Target, a DUF3846 domain-containing protein from an unclassified Pseudonocardia: MNETATIKVMTIAPNGDLSDVELPSGNVLQGLYSAIGCHCVDLLRLTDTLDMWVDDDGLMNGSAVNMPATAVAHAFGWTHQIYAGTVVLAEHSANGDTVSLRPELRAAVRGILGA

Starting design, a 94-residue minibinder: RPLTDEERILLAVELFRAARKAQAEDEVDPEARERRDALVEKVQEALRNIVTEEQLDEIGDDGSGVPAIPVSDEAYEDFMEAFREYIAEAFFNN

Folding the sequences together gives this model.
Amino acid sequence: MNETATIKVMTIAPNGDLSDVELPSGNVLQGLYSAIGCHCVDLLRLTDTLDMWVDDDGLMNGSAVNMPATAVAHAFGWTHQIYAGTVVLAEHSANGDTVSLRPELRAAVRGILGA
Amino acid sequence: RPLTDEERILLAVELFRAARKAQAEDEVDPEARERRDALVEKVQEALRNIVTEEQLDEIGDDGSGVPAIPVSDEAYEDFMEAFREYIAEAFFNN
Repeated sequence: MNETATIKVMTIAPNGDLSDVELPSGNVLQGLYSAIGCHCVDLLRLTDTLDMWVDDDGLMNGSAVNMPATAVAHAFGWTHQIYAGTVVLAEHSANGDTVSLRPELRAAVRGILGA
Repeated sequence: RPLTDEERILLAVELFRAARKAQAEDEVDPEARERRDALVEKVQEALRNIVTEEQLDEIGDDGSGVPAIPVSDEAYEDFMEAFREYIAEAFFNN
């Protein structure tokens, strides 16, 4: 029951820690707020399905620079700024719903970062 | 805010080293390996427009030793374009 009610996403912390995290599927936005530690998020669409969620105010609120997350964003073409704070990697469905990050994409992100 | 020159150098070097590590560890058919090796060579060539081989050797895994040199937008963008081609082949090719 509880497993069908969650999605699995990956966090990247500013110190480089990568964690697999479950968010409630019925309230993904609140899950993102909790995982990132913010109240307003922004979305970077890295591919047709892969998303990076970031603290919309992270550069102005004293959050630590997140060089690993910045590296991922730059590797997918978002090269004009640094990003700060913990970020969340997830996917979206054709309908725009946020869904679990596939295991092969988790492995790809680890490979990109040499983790 | 925009990246500093030192941040651009560090990111490029770390991504290149991760690509070399992945190529050493991956098991793929010979044709796929040839394509990936060619793309890593293009990444390395783009990196040479950012740092010399001597400068690269001085940069530690902990980010120490990054030289204080300018990095043009063009050199940085060319590196990231080459790197994107590599990851598309290595991690997103079905």

The site spans two largely helical stretches of the target, Met67 to Phe76 and Leu105 to Gly114, and a loop running from Gly77 to Ile82. The binder meets it with its N-terminal loop and its first and fourth helices.

All structures and outcomes here are computational predictions, with nothing measured experimentally. Every mutation is in the binder, and each mutant is compared with the baseline, the best design up to that point.

## Mutant 1

With Asp26 to Glu and Phe91 to Tyr, the design is predicted to bind better. Tyr91, in the fourth helix, lies against target Ala108, Gly111 and Ile112 just as Phe did, while loop position 26 makes no lasting contact before or after. The unchanged contacts leave the gain unexplained. Both mutations enter the baseline.

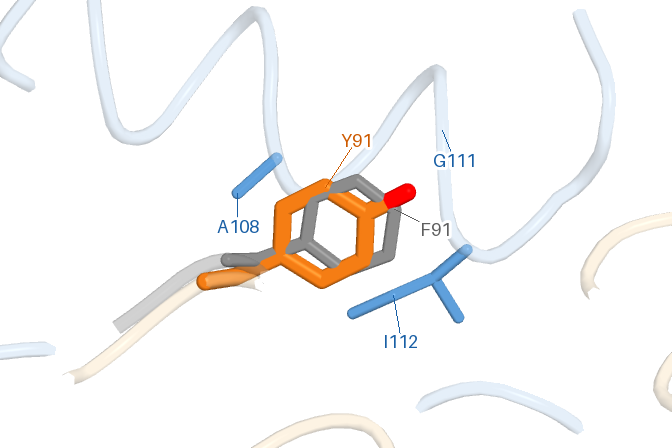
Phe91 to Tyr beside target Ala108, Gly111 and Ile112, with the old side chain gray, the new one orange and the target's residues blue. Throughout, dashed lines are the polar contacts of just the one model drawn; the text follows the consensus of the predictions, so the two can differ.

## Mutant 2

Ala18 to Phe with Met80 to Leu is predicted to be very damaging. In the baseline, Ala18 of the first helix grazes target Gly111 to Gly114, and Met80 of the fourth rests on target His74 and Thr79. The mutant cannot be placed reliably. The ring may be too bulky, or branched Leu may fit less well than flexible Met.

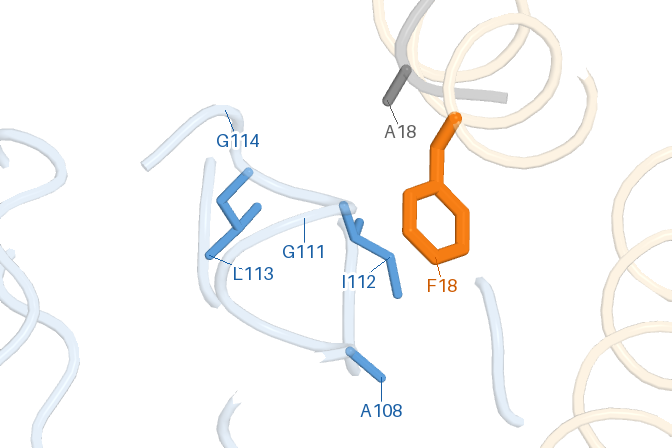
Ala18 to Phe, with target Ala108 and Gly111 to Gly114.

## Mutant 3

On changing Leu3 to Asn and Met80 to Trp, the modelled interface deteriorates sharply. The binder takes a different pose. Asn3 trades packing on target His74, Gln81 and Ile82 for hydrogen bonds to target Thr79, while Trp80 lies on target Thr70, Ala71 and His74, hydrogen bonding to the last. The new bonds apparently cannot make up for the original fit.

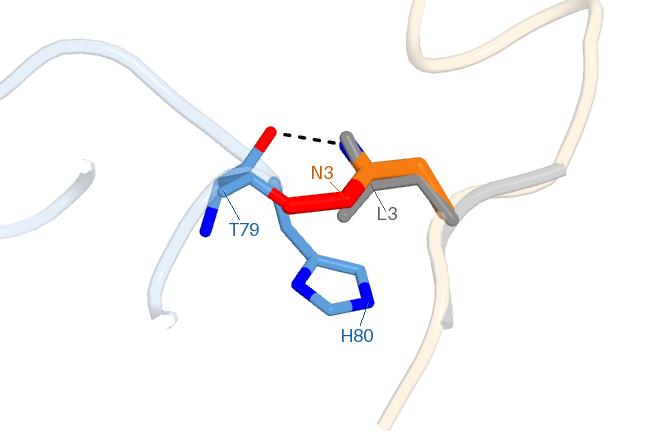
Leu3 to Asn near target Thr79 and His80, with the old binder overlaid on the new pose.

## Mutant 4

Glu7 to Phe and Leu15 to Gln give a design predicted to bind far worse. No dependable pose emerges. Both positions are in the first helix, where Glu7 contacts target Met67 and Leu15 covers target Ala71. A ring at 7 may crowd the interface, and a polar amide is a poor partner for alanine's methyl group.

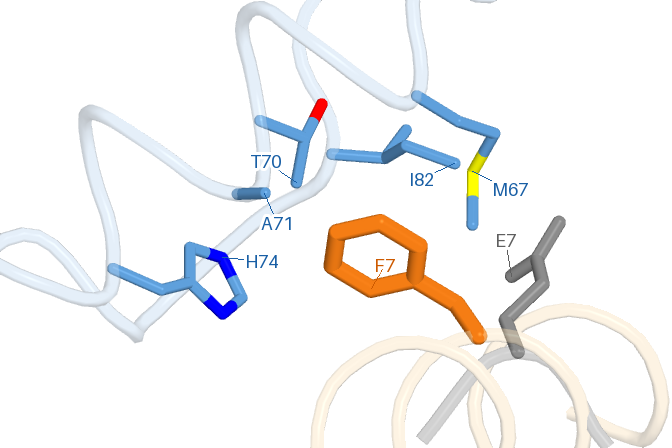
Glu7 to Phe, overlaid on the earlier pose, with target Met67, Thr70, Ala71, His74 and Ile82.

## Mutant 5

Combining Leu3 to Arg with Arg84 to Asn is predicted to be highly damaging. The binder's placement becomes uncertain. A charge replaces the leucine that sat against target His74, Gln81 and Ile82, and Asn in the fourth helix may be too short to reach target Phe76 as Arg84 did.

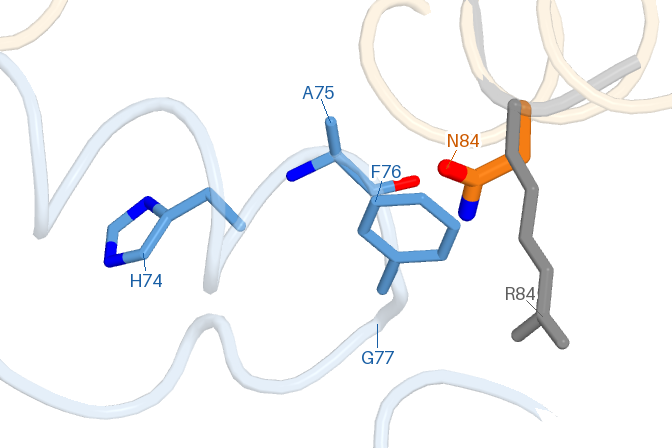
Arg84 to Asn, overlaid on the earlier pose, with target His74 to Gly77.

## Mutant 6

With Glu7 to Gly and Leu15 to Phe, the modelled interface deteriorates greatly. Gly7 loses target Met67 and may also weaken the helix. Phe15 keeps target Ala71 and reaches target Ile112, but binder Tyr91 loses Ile112 and binder Ile87 loses target Ala75, suggesting that the larger ring displaces its neighbours.

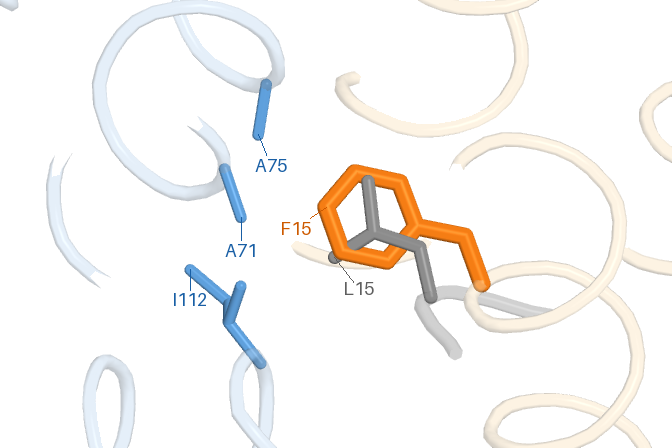
Leu15 to Phe, with target Ala71, Ala75 and Ile112.

## Mutant 7

The mutant carrying Glu77 to Ser and Met80 to His is predicted to bind much worse. Shortening position 77, in the fourth helix, removes its hydrogen bond and packing with target Thr79. His80 keeps Met's partners and adds a bond to the backbone of target His74, but binder Phe83 loses target Ile112. Either mutation could be responsible.

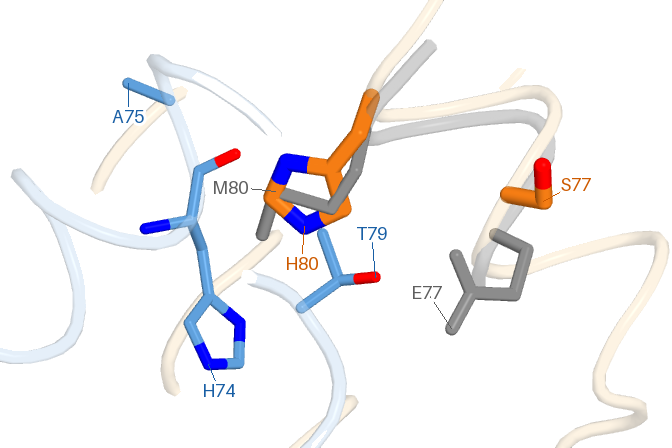
Met80 to His and Glu77 to Ser, with target His74, Ala75 and Thr79.

## Mutant 8

Ala18 to Thr together with Arg84 to Lys is predicted to be severely damaging. Thr18, like Ala, only skims the target. Lys84 keeps the charge but merely brushes target Phe76, where Arg packed. Hydrogen bonds from binder Lys21 to target Gly114 and from binder Glu77 to target Thr79 also disappear. Positive charge alone may be insufficient at 84.

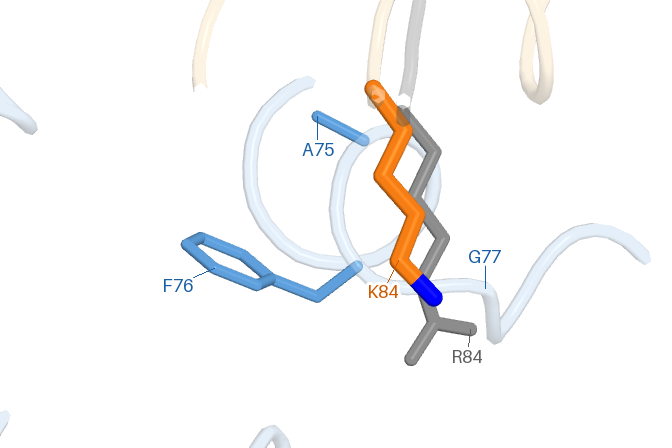
Arg84 to Lys, with target Ala75, Phe76 and Gly77.

## Mutant 9

After Glu7 to Met and Leu15 to Ile, predicted binding is far worse. No reliable pose shows what becomes of their contacts with target Met67 and Ala71. Both new residues are hydrophobic, so nonpolar character alone seems not to suffice. Ile branches closer to the backbone than Leu and may fit differently.

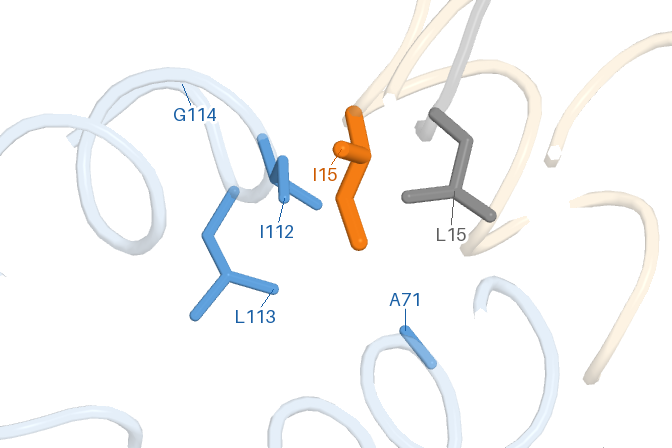
Leu15 to Ile, overlaid on the earlier pose, with target Ala71 and Ile112 to Gly114.

## Mutant 10

Arg1 to Tyr, on its own, is predicted to be very damaging. Tyr1 retains the packing and backbone hydrogen bond with target Ile82 and even adds target Leu59. Nearby, binder Leu3 loses target Gln81, hinting at a shifted N-terminal loop, but the contacts hardly account for so large a drop.

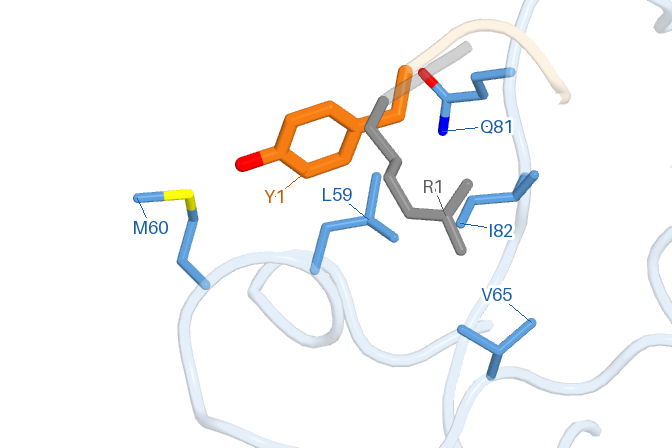
Arg1 to Tyr, with target Leu59, Met60, Val65, Gln81 and Ile82.

## Mutant 11

With Asn49 to Arg and Glu53 to Pro, the modelled interface improves. These positions, in the second and third helices, make no steady target contact in either design, although binder Ala18 now settles against target Leu113. The effect is presumably indirect, perhaps through the binder's shape or charge. Both mutations are carried forward.

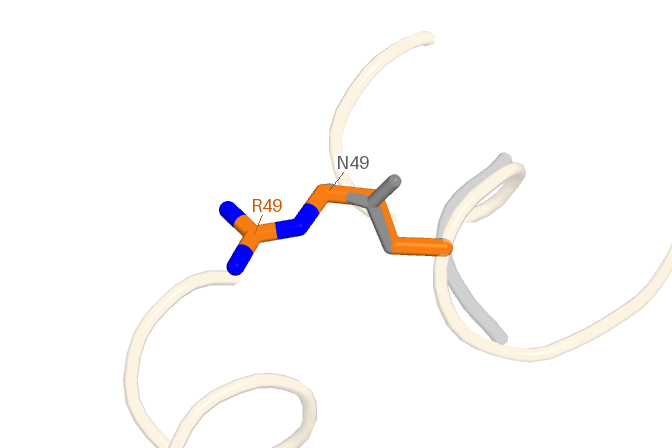
Asn49 to Arg, with no target residue close enough to be drawn.

## Mutant 12

Pro2 to Gln with Leu3 to Gln is predicted to bind far worse. The model finds no convincing placement. Pro2 only grazed target His80 but may stiffen the loop, while Leu3 offered target His74, Gln81 and Ile82 a nonpolar surface that Gln is unlikely to match.

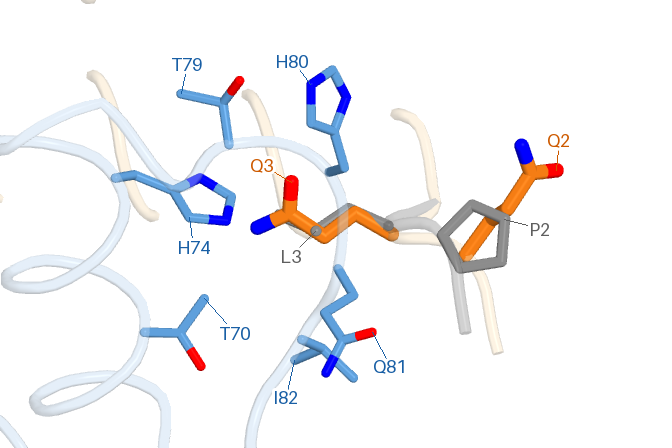
Leu3 to Gln and Pro2 to Gln, overlaid on the earlier pose, with target His74 and Thr79 to Ile82.

## Mutant 13

Pairing Leu15 to Ile with Glu77 to Tyr is predicted to be strongly damaging. The pose is uncertain, as in mutant 9. The shared Ile15 may suit target Ala71 poorly, though this mutant also removes the carboxylate that bonded to target Thr79.

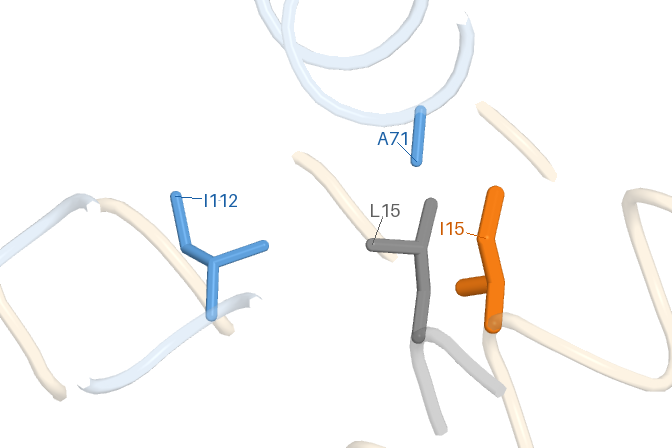
Leu15 to Ile, with target Ala71 and Ile112.

## Mutant 14

The single mutation Arg84 to Ile makes the modelled interface deteriorate steeply. Arg lay across target Ala75, Phe76 and Gly77, whereas Ile reaches only Ala75. Binder Glu77 also loses target Thr79, and binder Ala18 loses target Leu113. Taken with the Asn and Lys mutants, this suggests that arginine's length and flat guanidinium group both matter.

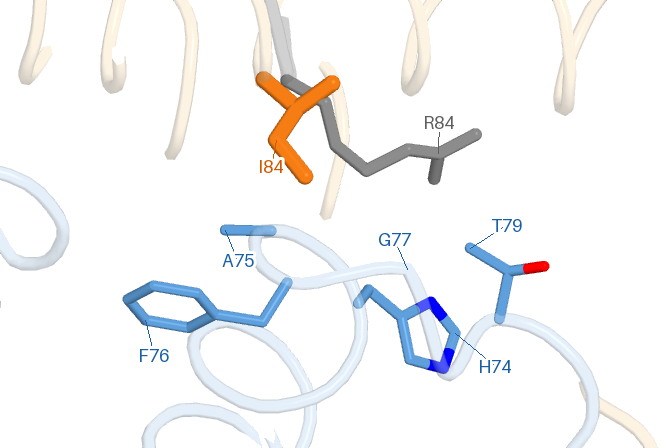
Arg84 to Ile, with target His74 to Gly77 and Thr79.

## Mutant 15

Glu14 to Met is predicted to be advantageous. Glu14, in the first helix, had no steady contact, and Met lightly touches target Met67 and Ala71. Elsewhere, binder Leu10 gains target Met67, binder Lys21 packs against target Gly114, and binder Tyr91 hydrogen bonds to the backbone of target Gly111. Removing a charge beside this nonpolar patch may let the binder seat more closely. Met14 joins the baseline.

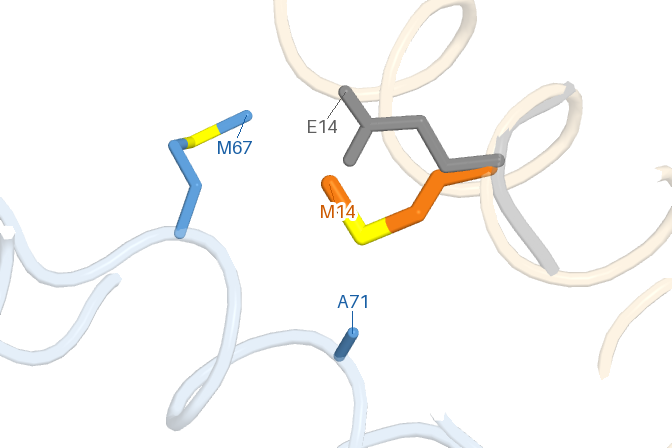
Glu14 to Met, with target Met67 and Ala71.

## Mutant 16

With Leu11 to Ser, the design is predicted to bind worse. Leu11, in the first helix, covered target Met67, Thr70 and Ala71, while the small, polar Ser scarcely reaches Met67 and Ala71. Binder Met14 now packs against Met67, but apparently cannot replace the lost hydrophobic cover.

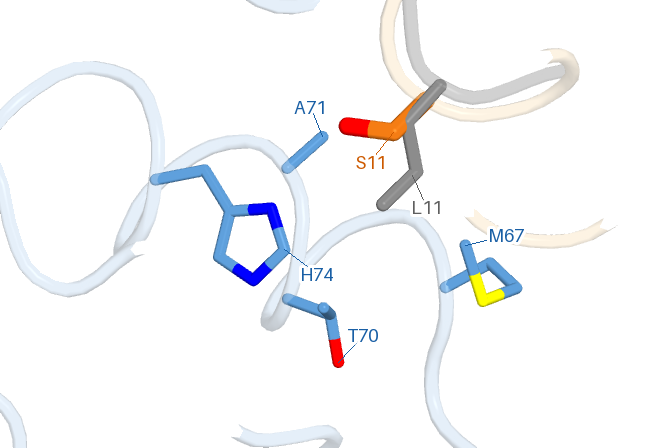
Leu11 to Ser, with target Met67, Thr70, Ala71 and His74.

## Mutant 17

Arg1 to Lys combined with Leu3 to Tyr is predicted to be very damaging. No trustworthy pose results. Both original residues contact target Ile82, and Tyr may be too large for the space Leu3 fills beside target His74 and Gln81, although Lys1 could also contribute.

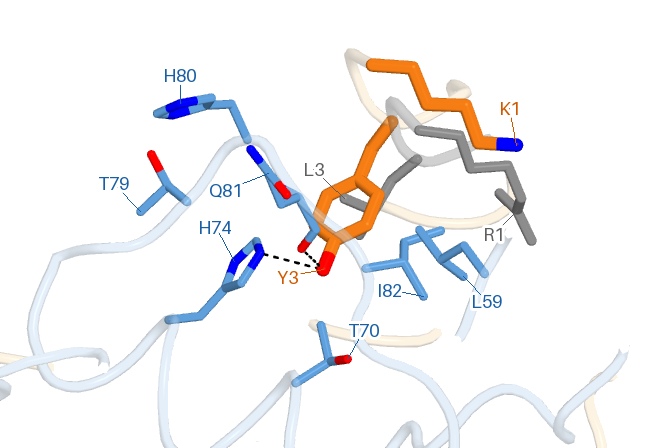
Leu3 to Tyr and Arg1 to Lys, overlaid on the earlier pose, with target Leu59, His74, Gln81 and Ile82.

## Mutant 18

Under Ile87 to Ala and Tyr91 to Phe, the modelled interface deteriorates. Ala87, in the fourth helix, gives up Ile's contacts with target Ala75, Phe76 and Ile112. Phe91 keeps its packing but lacks the hydroxyl for bonding to target Gly111. Both losses plausibly contribute.

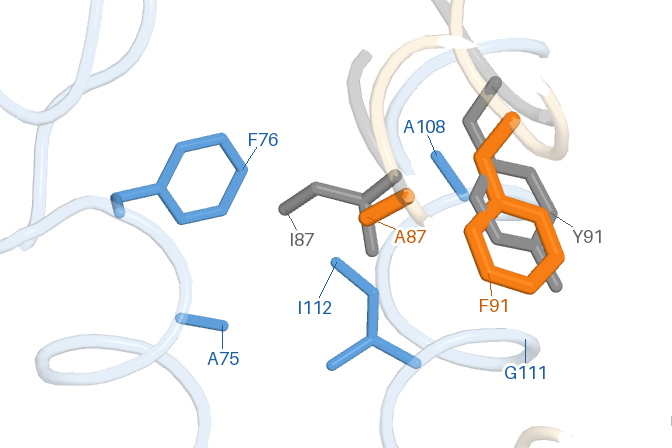
Tyr91 to Phe and Ile87 to Ala, with target Ala75, Phe76, Ala108, Gly111 and Ile112.

## Final design

The best design is mutant 15, which carries Glu14 to Met, Asp26 to Glu, Asn49 to Arg, Glu53 to Pro and Phe91 to Tyr. Its interface is confidently modelled, and it is predicted to bind far better than the starting design.

Final sequence: RPLTDEERILLAVMLFRAARKAQAEEEVDPEARERRDALVEKVQEALRRIVTPEQLDEIGDDGSGVPAIPVSDEAYEDFMEAFREYIAEAYFNN

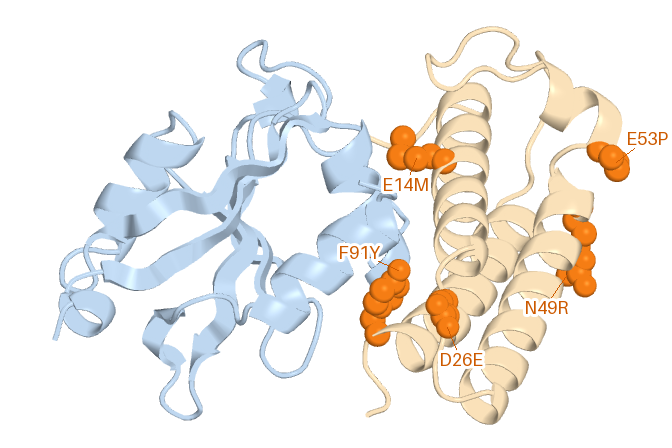
The final complex, with the target pale blue, the binder pale orange and side chains that differ from the start as orange spheres.

## What the target wants

The predictions favor nonpolar cover of target Met67, Thr70 and Ala71, supplied by binder Leu10, Leu11 and Leu15, with Met preferred over Glu at neighbouring position 14. Target Ala75, Phe76, Ala108 and Ile112 are met by large hydrophobic side chains at binder positions 83, 87 and 91, where Tyr can also bond to the backbone of target Gly111. Positions 10 and 83 were never varied, so their roles rest on contacts alone.

Single mutations support keeping binder Arg1 against target Ile82 and binder Arg84 against target Phe76. Paired mutations, which are less conclusive, favor keeping binder Leu3 by target His74, Gln81 and Ile82, Glu7 by target Met67, a small Ala18 by target Leu113, and Glu77 and Met80 near target Thr79.

The predictions argue against shrinking binder Leu11, Arg84 or Ile87, and against aromatic replacements at positions 1, 3, 7, 15, 18, 77 and 80, even where they add contacts. The modelled gains come instead from mutants that leave the existing packing intact and alter its margins or positions away from the target.